# Fitting a nanobody to a Cupriavidus transcriptional regulator

The site on this transcriptional regulator from Cupriavidus posed a mixed chemical problem. Its helices offered leucines and a valine, but acidic residues lay among them and in the neighbouring loops. A binder had to cover greasy surface without stranding those carboxylates away from water.

Target sequence: MEDQTPAEEPGAEDMDPAVAGILQVLWTASQETDGKRWSLARISKRAGVQMSVLRRVLTQLEQLELAETTMDEEGRGTAHLTEEGEALCAELFDGQASQLTRH

Starting nanobody: QVQLQESGGGLVQAGGSLRLSCAASGRIFKNAAIGWFRQAPGKEREFVAAVHWSGGSTYNADSVKGRFTISRDNAKNTVSLQMNSLKPEDTAVYYCAAIYMFDGTTFLVYYWGQGTQVTVSS

The predicted pose of the binder on its target:
């Protein structure tokens, strides 16, 4: 056993860090009181990822029907979780509440 | 929330066989897989095998191909790992896991079972 990408500890610790971080930011946005959609720039900054990484992950999440994005003509876009995406994030992040702080 | 319960572990002589079972309850996403990881004393946890919940496609680590067979029982919400030709190096705690598959190689584990001990004596 060594040197491969081995399984780590229980919970969400085996998640791809960029995917996990973006999902957590989208989950945070979905928990805001007004359900306001966040801009891609805000998501990128909060998740600590470059825009190119964010766009790639969002494309994948959209294909899996976990997230949706829209773009205006000025290149400004927003993203949010779908119903299925919220269910997954609840498993990932609320299920960890007994083991980890959500913030 | 998903819950997973492993069973079937135990002590077996080298060359022998064991069958592990993982009973799943709660929400299991259509794109999810259920599988096993194992951790030997002092070693990192490693992937063993997984099966897609919806489509039945399977994945096996190279170290267990030809010896271990993963399967899903459609009627019982269980996933089983048939382990044949066991070797002392297969000795480990085996954990059932719920996995969300993004593509054929990218996944997120979102739930771990408590584990079941498998010990293979020479």
């Amino acid at each position: 056993m060594e040197d491969q990408t081995p399984a780590e500890e229980p919970g969400a610790e085996d998640m791809d860090p960029a995917v996990a971080g973006i999902l957590q930011v989208l989950w945070t946005a979905s928990q805001e009181t007004d359900g306001k959609r966040w801009s891609l720039a805000r998501i990128s900054k909060r998740a600590g990822v470059q825009m190119s990484v964010l766009r790639r992950v969002l494309t994948q999440l959209e294909q899996l029907e976990l997230a949706e994005t829209t773009m205006d003509e000025e290149g400004r876009g927003t993203a949010h979780l779908t119903e299925e995406g919220e269910a997954l994030c609840a498993e990932l992040f609320d299920g960890q509440a007994s083991q980890l702080t959500r913030h | 929330q998903v819950q997973l319960q492993e069973s079937g572990g135990g002590l077996v002589q080298a060359g022998g066989s064991l069958r592990l079972s993982c009973a799943a309850s709660g929400r299991i996403f259509k794109n999810a897989a259920i599988g096993w990881f194992r951790q030997a004393p002092g070693k990192e946890r490693e992937f063993v095998a997984a099966v897609h919940w919806s489509g039945g496609s399977t994945y096996n680590a190279d170290s267990v191909k030809g010896r271990f067979t993963i399967s899903r029982d459609n009627a019982k919400n269980t996933v089983s790992l048939q382990m044949n030709s066991l070797k002392p190096e297969d000795t480990a705690v085996y954990y059932c896991a719920a996995i969300y598959m993004f593509d054929g190689t990218t996944f997120l584990v979102y739930y771990w079972g408590q584990g079941t001990q498998v010990t293979v004596s020479s």

All structures and effects described here come from computational prediction, and real binding may differ. Residues are numbered sequentially along each chain, without an antibody numbering scheme.

Initially, the nanobody's CDR3 loop covered the hydrophobic patch with Tyr100, Phe102, Leu108 and Tyr110. From CDR1, Arg27 and Phe29 lay against the helix bearing the target's Ala87, while the backbone of the nanobody's first two residues hydrogen-bonded to the target's Glu91. Each candidate was one mutation of the best design so far and was compared with it. Below, mutated positions are the nanobody's, and the residues they touch are the target's.

## Asn31 to Val

Asn31, in CDR1, only grazed Leu64. With valine there, the candidate was a poorer predicted binder. It had no reliable pose, and so faint an original contact did little to explain why.

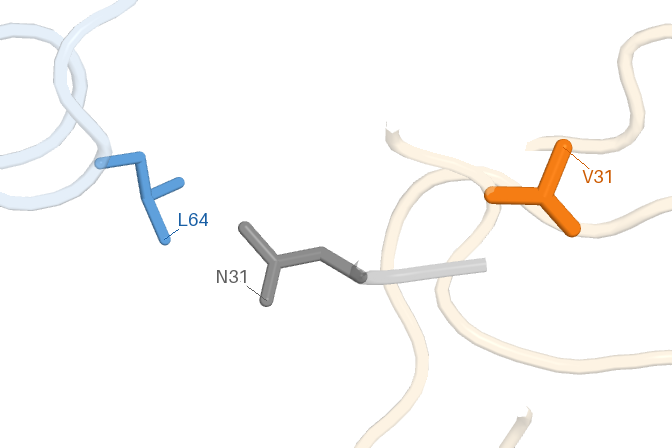
Asn31 to Val near Leu64, overlaid on the earlier pose, with the old side chain gray, the new one orange and target residues blue. The close-ups each come from a single predicted structure, whose polar contacts are dashed; the description keeps to bonds found in a majority of the models.

## Tyr110 to Glu

Tyr110, in CDR3, rested on Glu91 and Leu92. Glutamate was predicted to be tolerated, with no real gain or loss, and tyrosine stayed. The nanobody shifted, and Glu110 lay against Leu88, close to the like charge of Glu91. The ring was apparently dispensable in this design.

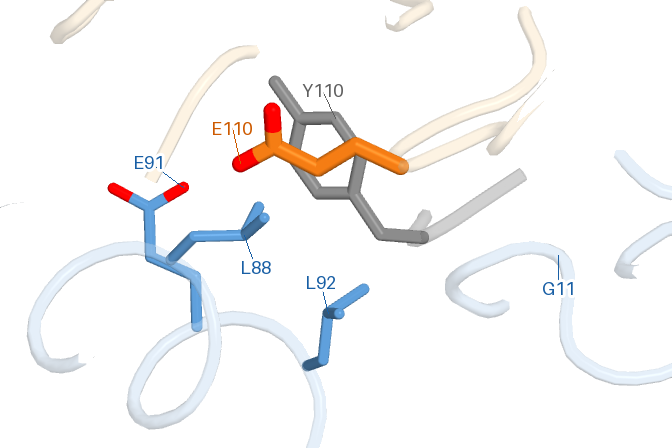
Tyr110 to Glu, with the target's Leu88, Glu91 and Leu92.

## Tyr110 to Lys

Lysine next replaced the same tyrosine, beside Glu91 and Leu92. This was predicted to destabilize the complex, and no dependable pose emerged. Since glutamate had been tolerated, simple attraction to Glu91 seemed a poor guide to this position.

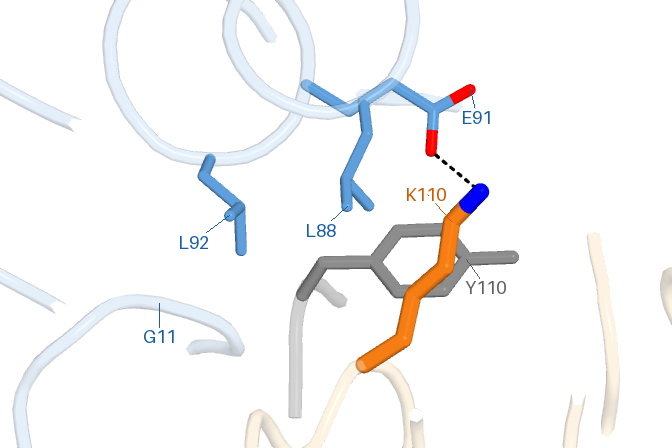
Tyr110 to Lys, with the target's Leu88, Glu91 and Leu92.

## Tyr100 to Asn

The CDR3 residue Tyr100 lay across Leu66 and Leu88. Its mutation to asparagine was predicted to be damaging. The binding mode became uncertain, plausibly because a short polar amide could not cover the leucines as a broad ring had.

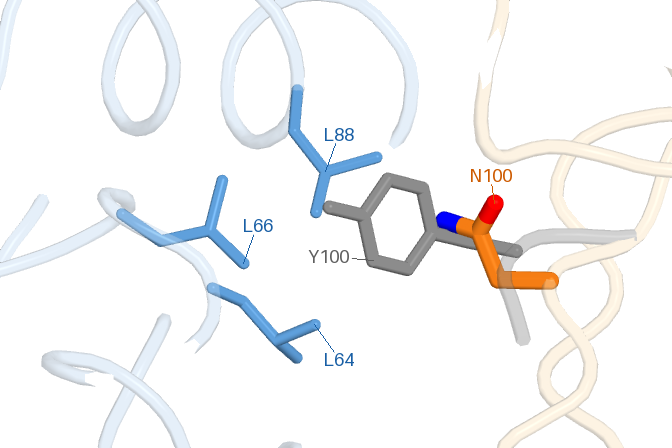
Tyr100 to Asn, overlaid on the earlier pose, with the target's Leu64, Leu66 and Leu88.

## Phe102 to Leu

Phe102, further along CDR3, contacted Val19, Gln60, Leu61 and Leu64. Leucine was predicted to stabilize the complex, and this candidate became the best design so far. In the shifted pose, Leu102 kept only the packing against Val19. A smaller hydrophobic side chain may have let the loop settle more comfortably, although the contacts alone did not show why.

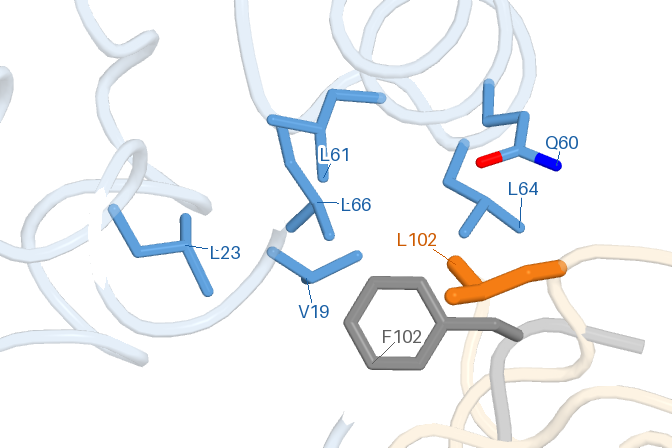
Phe102 to Leu, with the target's Val19, Gln60, Leu61 and Leu64.

## Thr106 to Arg

Thr106, in CDR3, had no consistent partner on the target. Placing arginine there gave a poorer predicted binder. Arg106 formed a salt bridge with Asp16 and a hydrogen bond to Gln60, but the nanobody moved and its Asn31 lost the packing it had by then against Leu64. The new polar bonds, probably exposed to competing water, may not have repaid that disturbance.

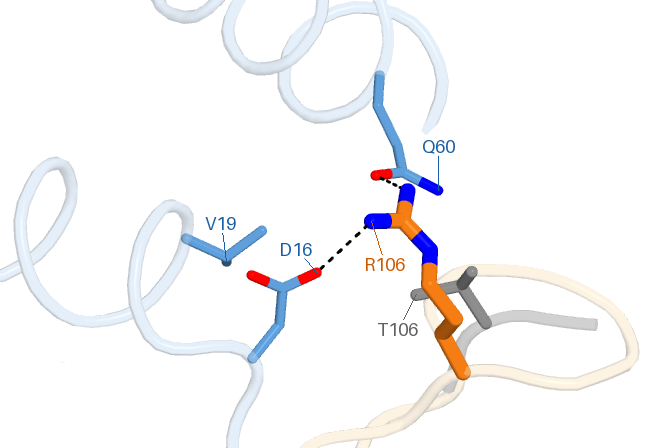
Thr106 to Arg, with the target's Asp16, Val19 and Gln60.

## Phe29 to His

In CDR1, Phe29 leaned on Glu84, Ala87 and Leu88. Histidine was predicted to be advantageous and was carried forward alongside Leu102. His29 both touched Glu84 and hydrogen-bonded to it, while the nanobody's Tyr100 gave up its own hydrogen bond to that residue. With the change in pose, the nanobody's Leu108 reached Val19 and its Trp112 reached Pro10. A polar ring probably suited the carboxylate better than a phenyl ring did.

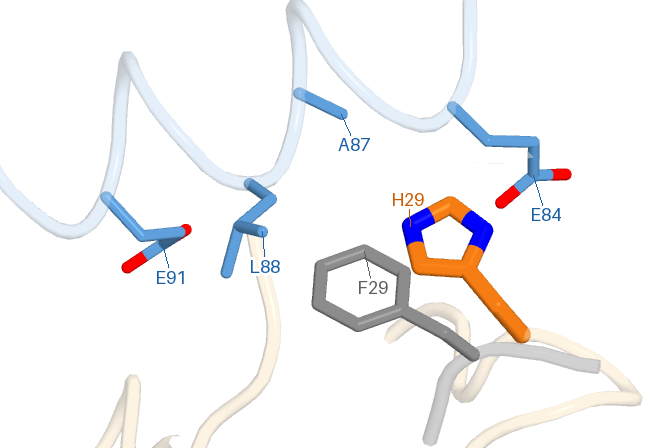
Phe29 to His, with the target's Glu84, Ala87, Leu88 and Glu91.

## Tyr100 to Arg

Tyr100 now spanned Leu64, Leu66 and Leu88. Arginine in its place was predicted to destabilize the complex. Arg100 merely brushed those leucines and Glu84. As the pose moved, the nanobody's Lys30 lost its salt bridge to Glu65, and its Asn31 lost both packing and a backbone hydrogen bond with Leu64. The tyrosine may therefore have helped hold CDR1 in position too.

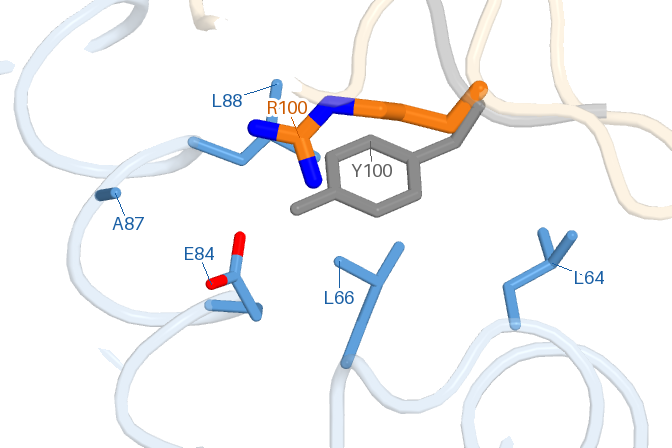
Tyr100 to Arg, with the target's Leu64, Leu66, Glu84 and Leu88.

## Tyr100 to Thr

Threonine was then substituted for the tyrosine on that leucine cluster. The candidate was a much poorer predicted binder and could not be placed with confidence. Like asparagine, threonine was probably too short and polar to cover the patch.

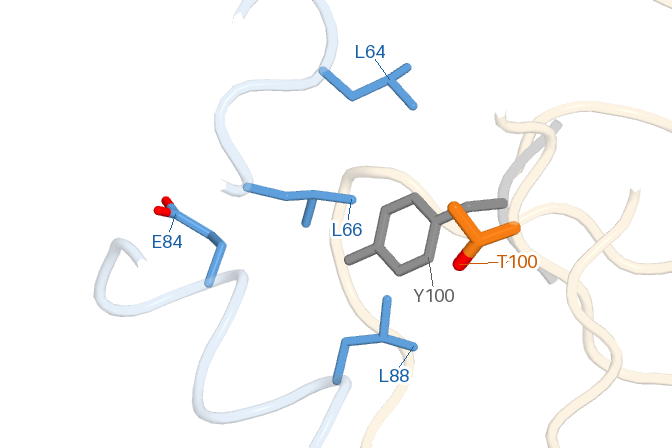
Tyr100 to Thr, with the target's Leu64, Leu66, Glu84 and Leu88.

## Val109 to Met

Val109, in CDR3, made only glancing contact with Met15 and Leu92. Methionine was predicted to be damaging. It skimmed Gly11, Asp14 and Leu92, and in the altered pose the nanobody's Leu108 came off Val19. The extra length seemed to find no pocket while unsettling a neighbour.

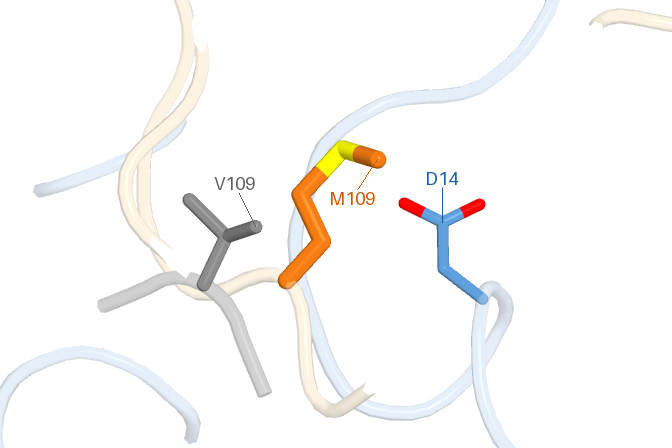
Val109 to Met, with the target's Asp14.

## Leu108 to Phe

Leu108, in CDR3, sat against Met15, Val19 and Leu23. Enlarging it to phenylalanine was predicted to destabilize the complex severely. The ring kept Met15 and Val19 but exchanged Leu23 for Leu64. The nanobody shifted, its Leu102 leaving Val19 and its Tyr110 leaving Glu91, which suggested that the added bulk displaced other parts of the loop.

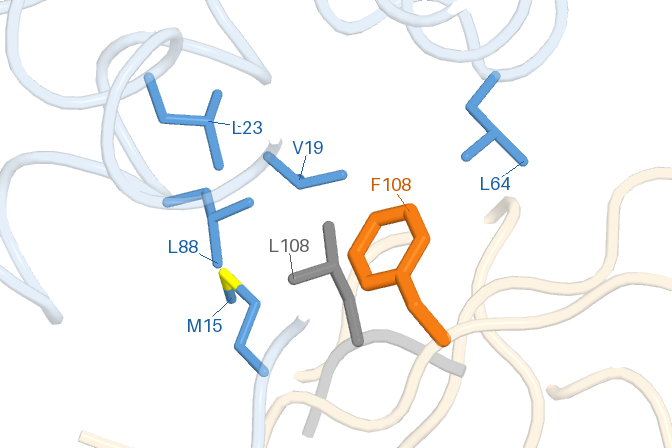
Leu108 to Phe, with the target's Met15, Val19, Leu23 and Leu64.

## Leu108 to Trp

Another candidate put tryptophan in place of this leucine, by Met15, Val19 and Leu23. It was a far poorer predicted binder. Trp108 lay on Val19, Leu61 and Leu64, and the nanobody's Leu102 and Tyr110 lost the same contacts as with phenylalanine. In the new pose its Val2 engaged Glu91 and its His29 touched Ala87, but these gains apparently could not offset an oversized side chain.

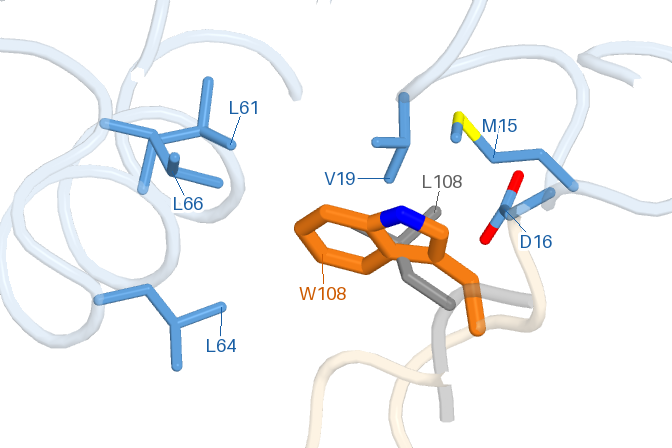
Leu108 to Trp, with the old binder overlaid on the new pose and the target's Met15, Val19, Leu61 and Leu64.

## Leu108 to Gln

Glutamine, near leucine in size, was also tried at this contact with Met15, Val19 and Leu23. The mutation was predicted to be highly damaging and left no trustworthy pose. Burying an amide among nonpolar side chains would probably cost it hydrogen bonds to water with little in return.

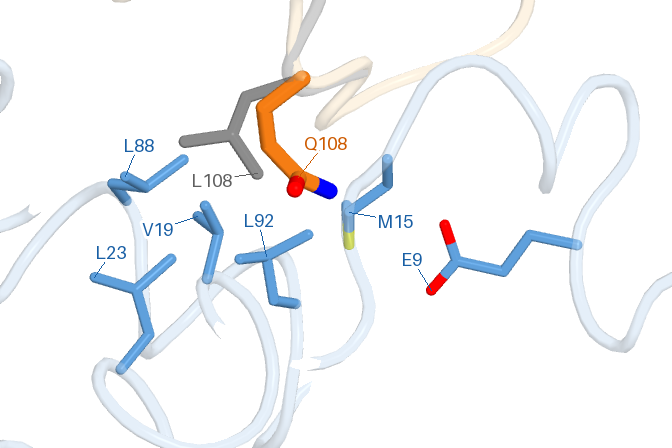
Leu108 to Gln, overlaid on the earlier pose, with the target's Met15, Val19 and Leu23.

## Val109 to Asp

Val109, lightly touching Met15 and Leu92, was changed to aspartate. A strong destabilization of the complex was predicted. Asp109 only grazed Glu13 and Leu92. The nanobody moved, its Arg27 gaining a salt bridge to Glu84 and its Trp112 losing Pro10. A negative charge beside the target's acidic loop was a plausible liability.

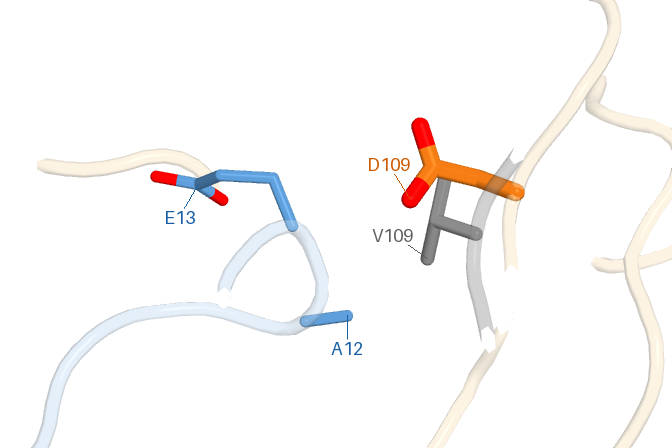
Val109 to Asp, with the target's Ala12 and Glu13.

## Tyr100 to Ile

Isoleucine offered a purely hydrophobic replacement for Tyr100 on Leu64, Leu66 and Leu88. The result was a much poorer predicted binder. Ile100 scarcely reached those leucines, and the interface rearranged. The nanobody's Leu108 left Val19 and Leu23 for Leu88, and its Trp112 lost Pro10, while its Phe107 found Pro10 and its Arg27 paired with Glu84. Hydrophobicity alone seemed insufficient without the ring's reach and flat face.

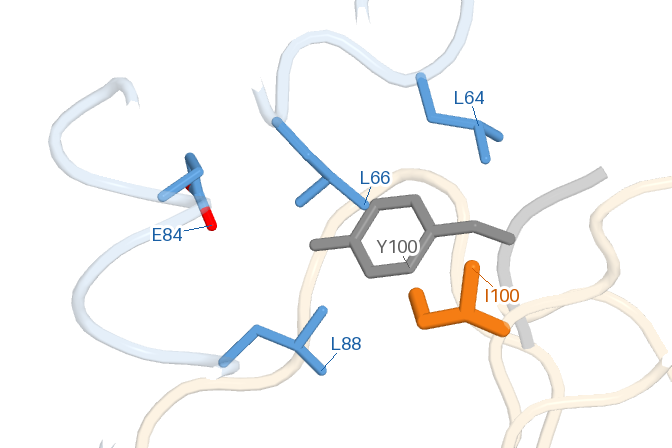
Tyr100 to Ile, with the target's Leu64, Leu66, Glu84 and Leu88.

## Leu108 to Val

Leu108, against Met15, Val19 and Leu23, was shortened to valine. This was predicted to stabilize the complex greatly, and the candidate became the best design so far, retaining His29 and Leu102. After a shift in pose, Val108 nestled among Met15, Leu23, Leu88 and Leu92, and the nanobody's Leu102 gained Leu64. A compact nonpolar side chain probably let the loop seat more closely, consistent with the losses seen for both large rings and the polar amide.

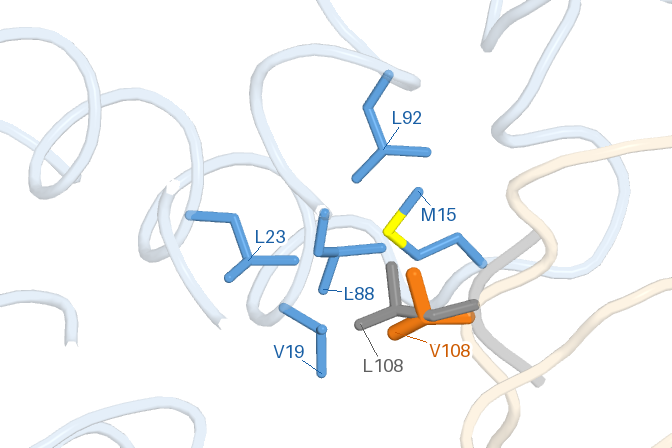
Leu108 to Val, with the target's Met15, Leu23, Leu88 and Leu92.

## Tyr110 to Arg

In this design, Tyr110 lay on Leu88 and Glu91. Arginine was predicted to be very damaging. Arg110 made a salt bridge with Glu84 and touched Ala87 and Leu88, but the nanobody shifted, its Tyr100 losing Leu88 and its Asp103 losing a hydrogen bond to Gln60. Together with the lysine result, this suggested that a long cation here drew the loop out of a favorable arrangement.

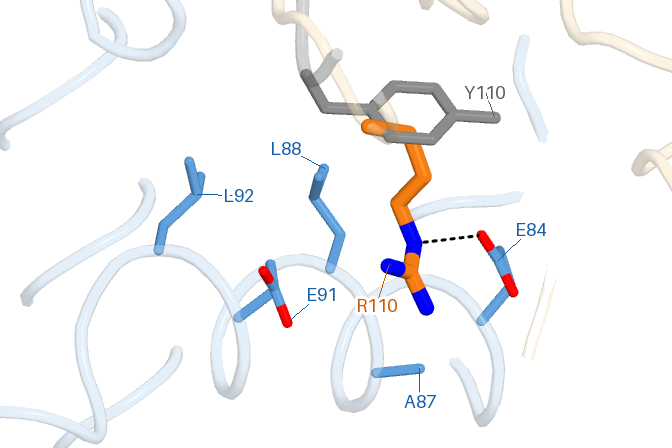
Tyr110 to Arg, with the target's Glu84, Ala87, Leu88 and Glu91.

## Leu102 to Asn

Leu102 now contacted Val19, Gln60 and Leu64. Asparagine, similar in shape but polar, was predicted to destabilize the complex sharply. No reliable pose remained. The earlier benefit of shrinking this residue seemed to depend on keeping it hydrophobic.

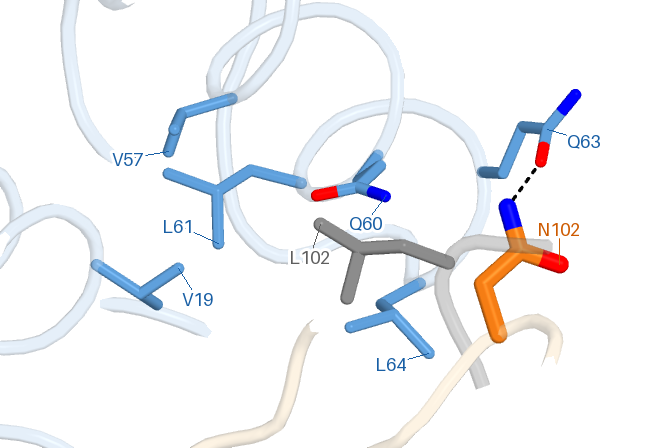
Leu102 to Asn, with the target's Val19, Gln60 and Leu64.

## His29 to Phe

His29, resting against Glu84, was returned to the original phenylalanine. This candidate was a far poorer predicted binder. The pose shifted and Phe29 spread over Glu84, Ala87, Leu88 and Glu91. Broader contact did not help, perhaps because it pressed a nonpolar ring against carboxylates.

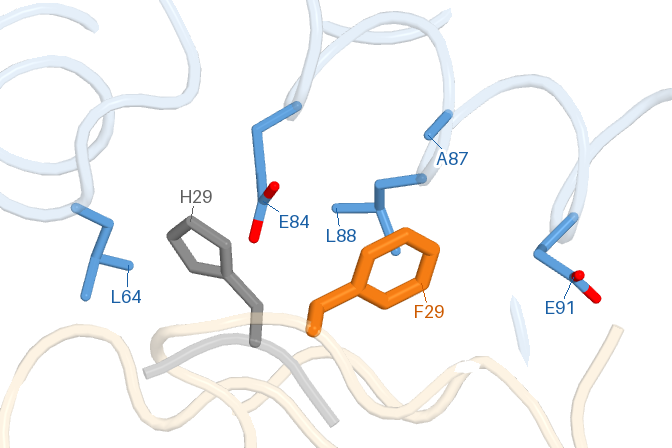
His29 to Phe, with the target's Glu84, Ala87, Leu88 and Glu91.

## The resulting design and the target's preferences

The best design overall combined Phe29 to His, Phe102 to Leu and Leu108 to Val. It was a far better predicted binder than the starting nanobody, and its interface was modelled with confidence.

Final nanobody: QVQLQESGGGLVQAGGSLRLSCAASGRIHKNAAIGWFRQAPGKEREFVAAVHWSGGSTYNADSVKGRFTISRDNAKNTVSLQMNSLKPEDTAVYYCAAIYMLDGTTFVVYYWGQGTQVTVSS

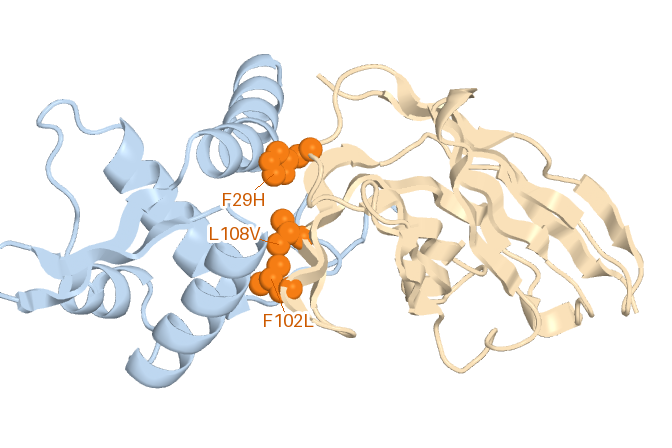
The final complex, with the target pale blue, the nanobody pale orange and the side chains that differ from the start as orange spheres.

The predictions favored a hydrophobic CDR3 core with side chains sized to each position. The nanobody's position 100 needed tyrosine's broad ring over the target's Leu64, Leu66 and Leu88, and no substitute tried matched it. Position 102 did best with leucine against Val19, Gln60 and Leu64, and position 108 with valine among Met15, Leu23, Leu88 and Leu92. Tyrosine remained at 110, on Leu88 and Glu91, although glutamate was tolerated in the starting design.

At the rim, the predictions favored polar residues, notably histidine at 29 beside the target's Glu84, and the original asparagine at 31, which hydrogen-bonded to the Leu64 backbone. The nanobody's Lys30, Arg45 and Asp103 paired with Glu65, Glu13 and Gln60 respectively, but were never varied.

The choices to avoid, by these predictions, were aromatic bulk or polar amides at 102 and 108, phenylalanine at 29, and a longer or acidic residue in place of Val109. Despite the target's acidity, every positive charge introduced, at 100, 106 or 110, gave a poorer predicted binder, even when it formed a salt bridge.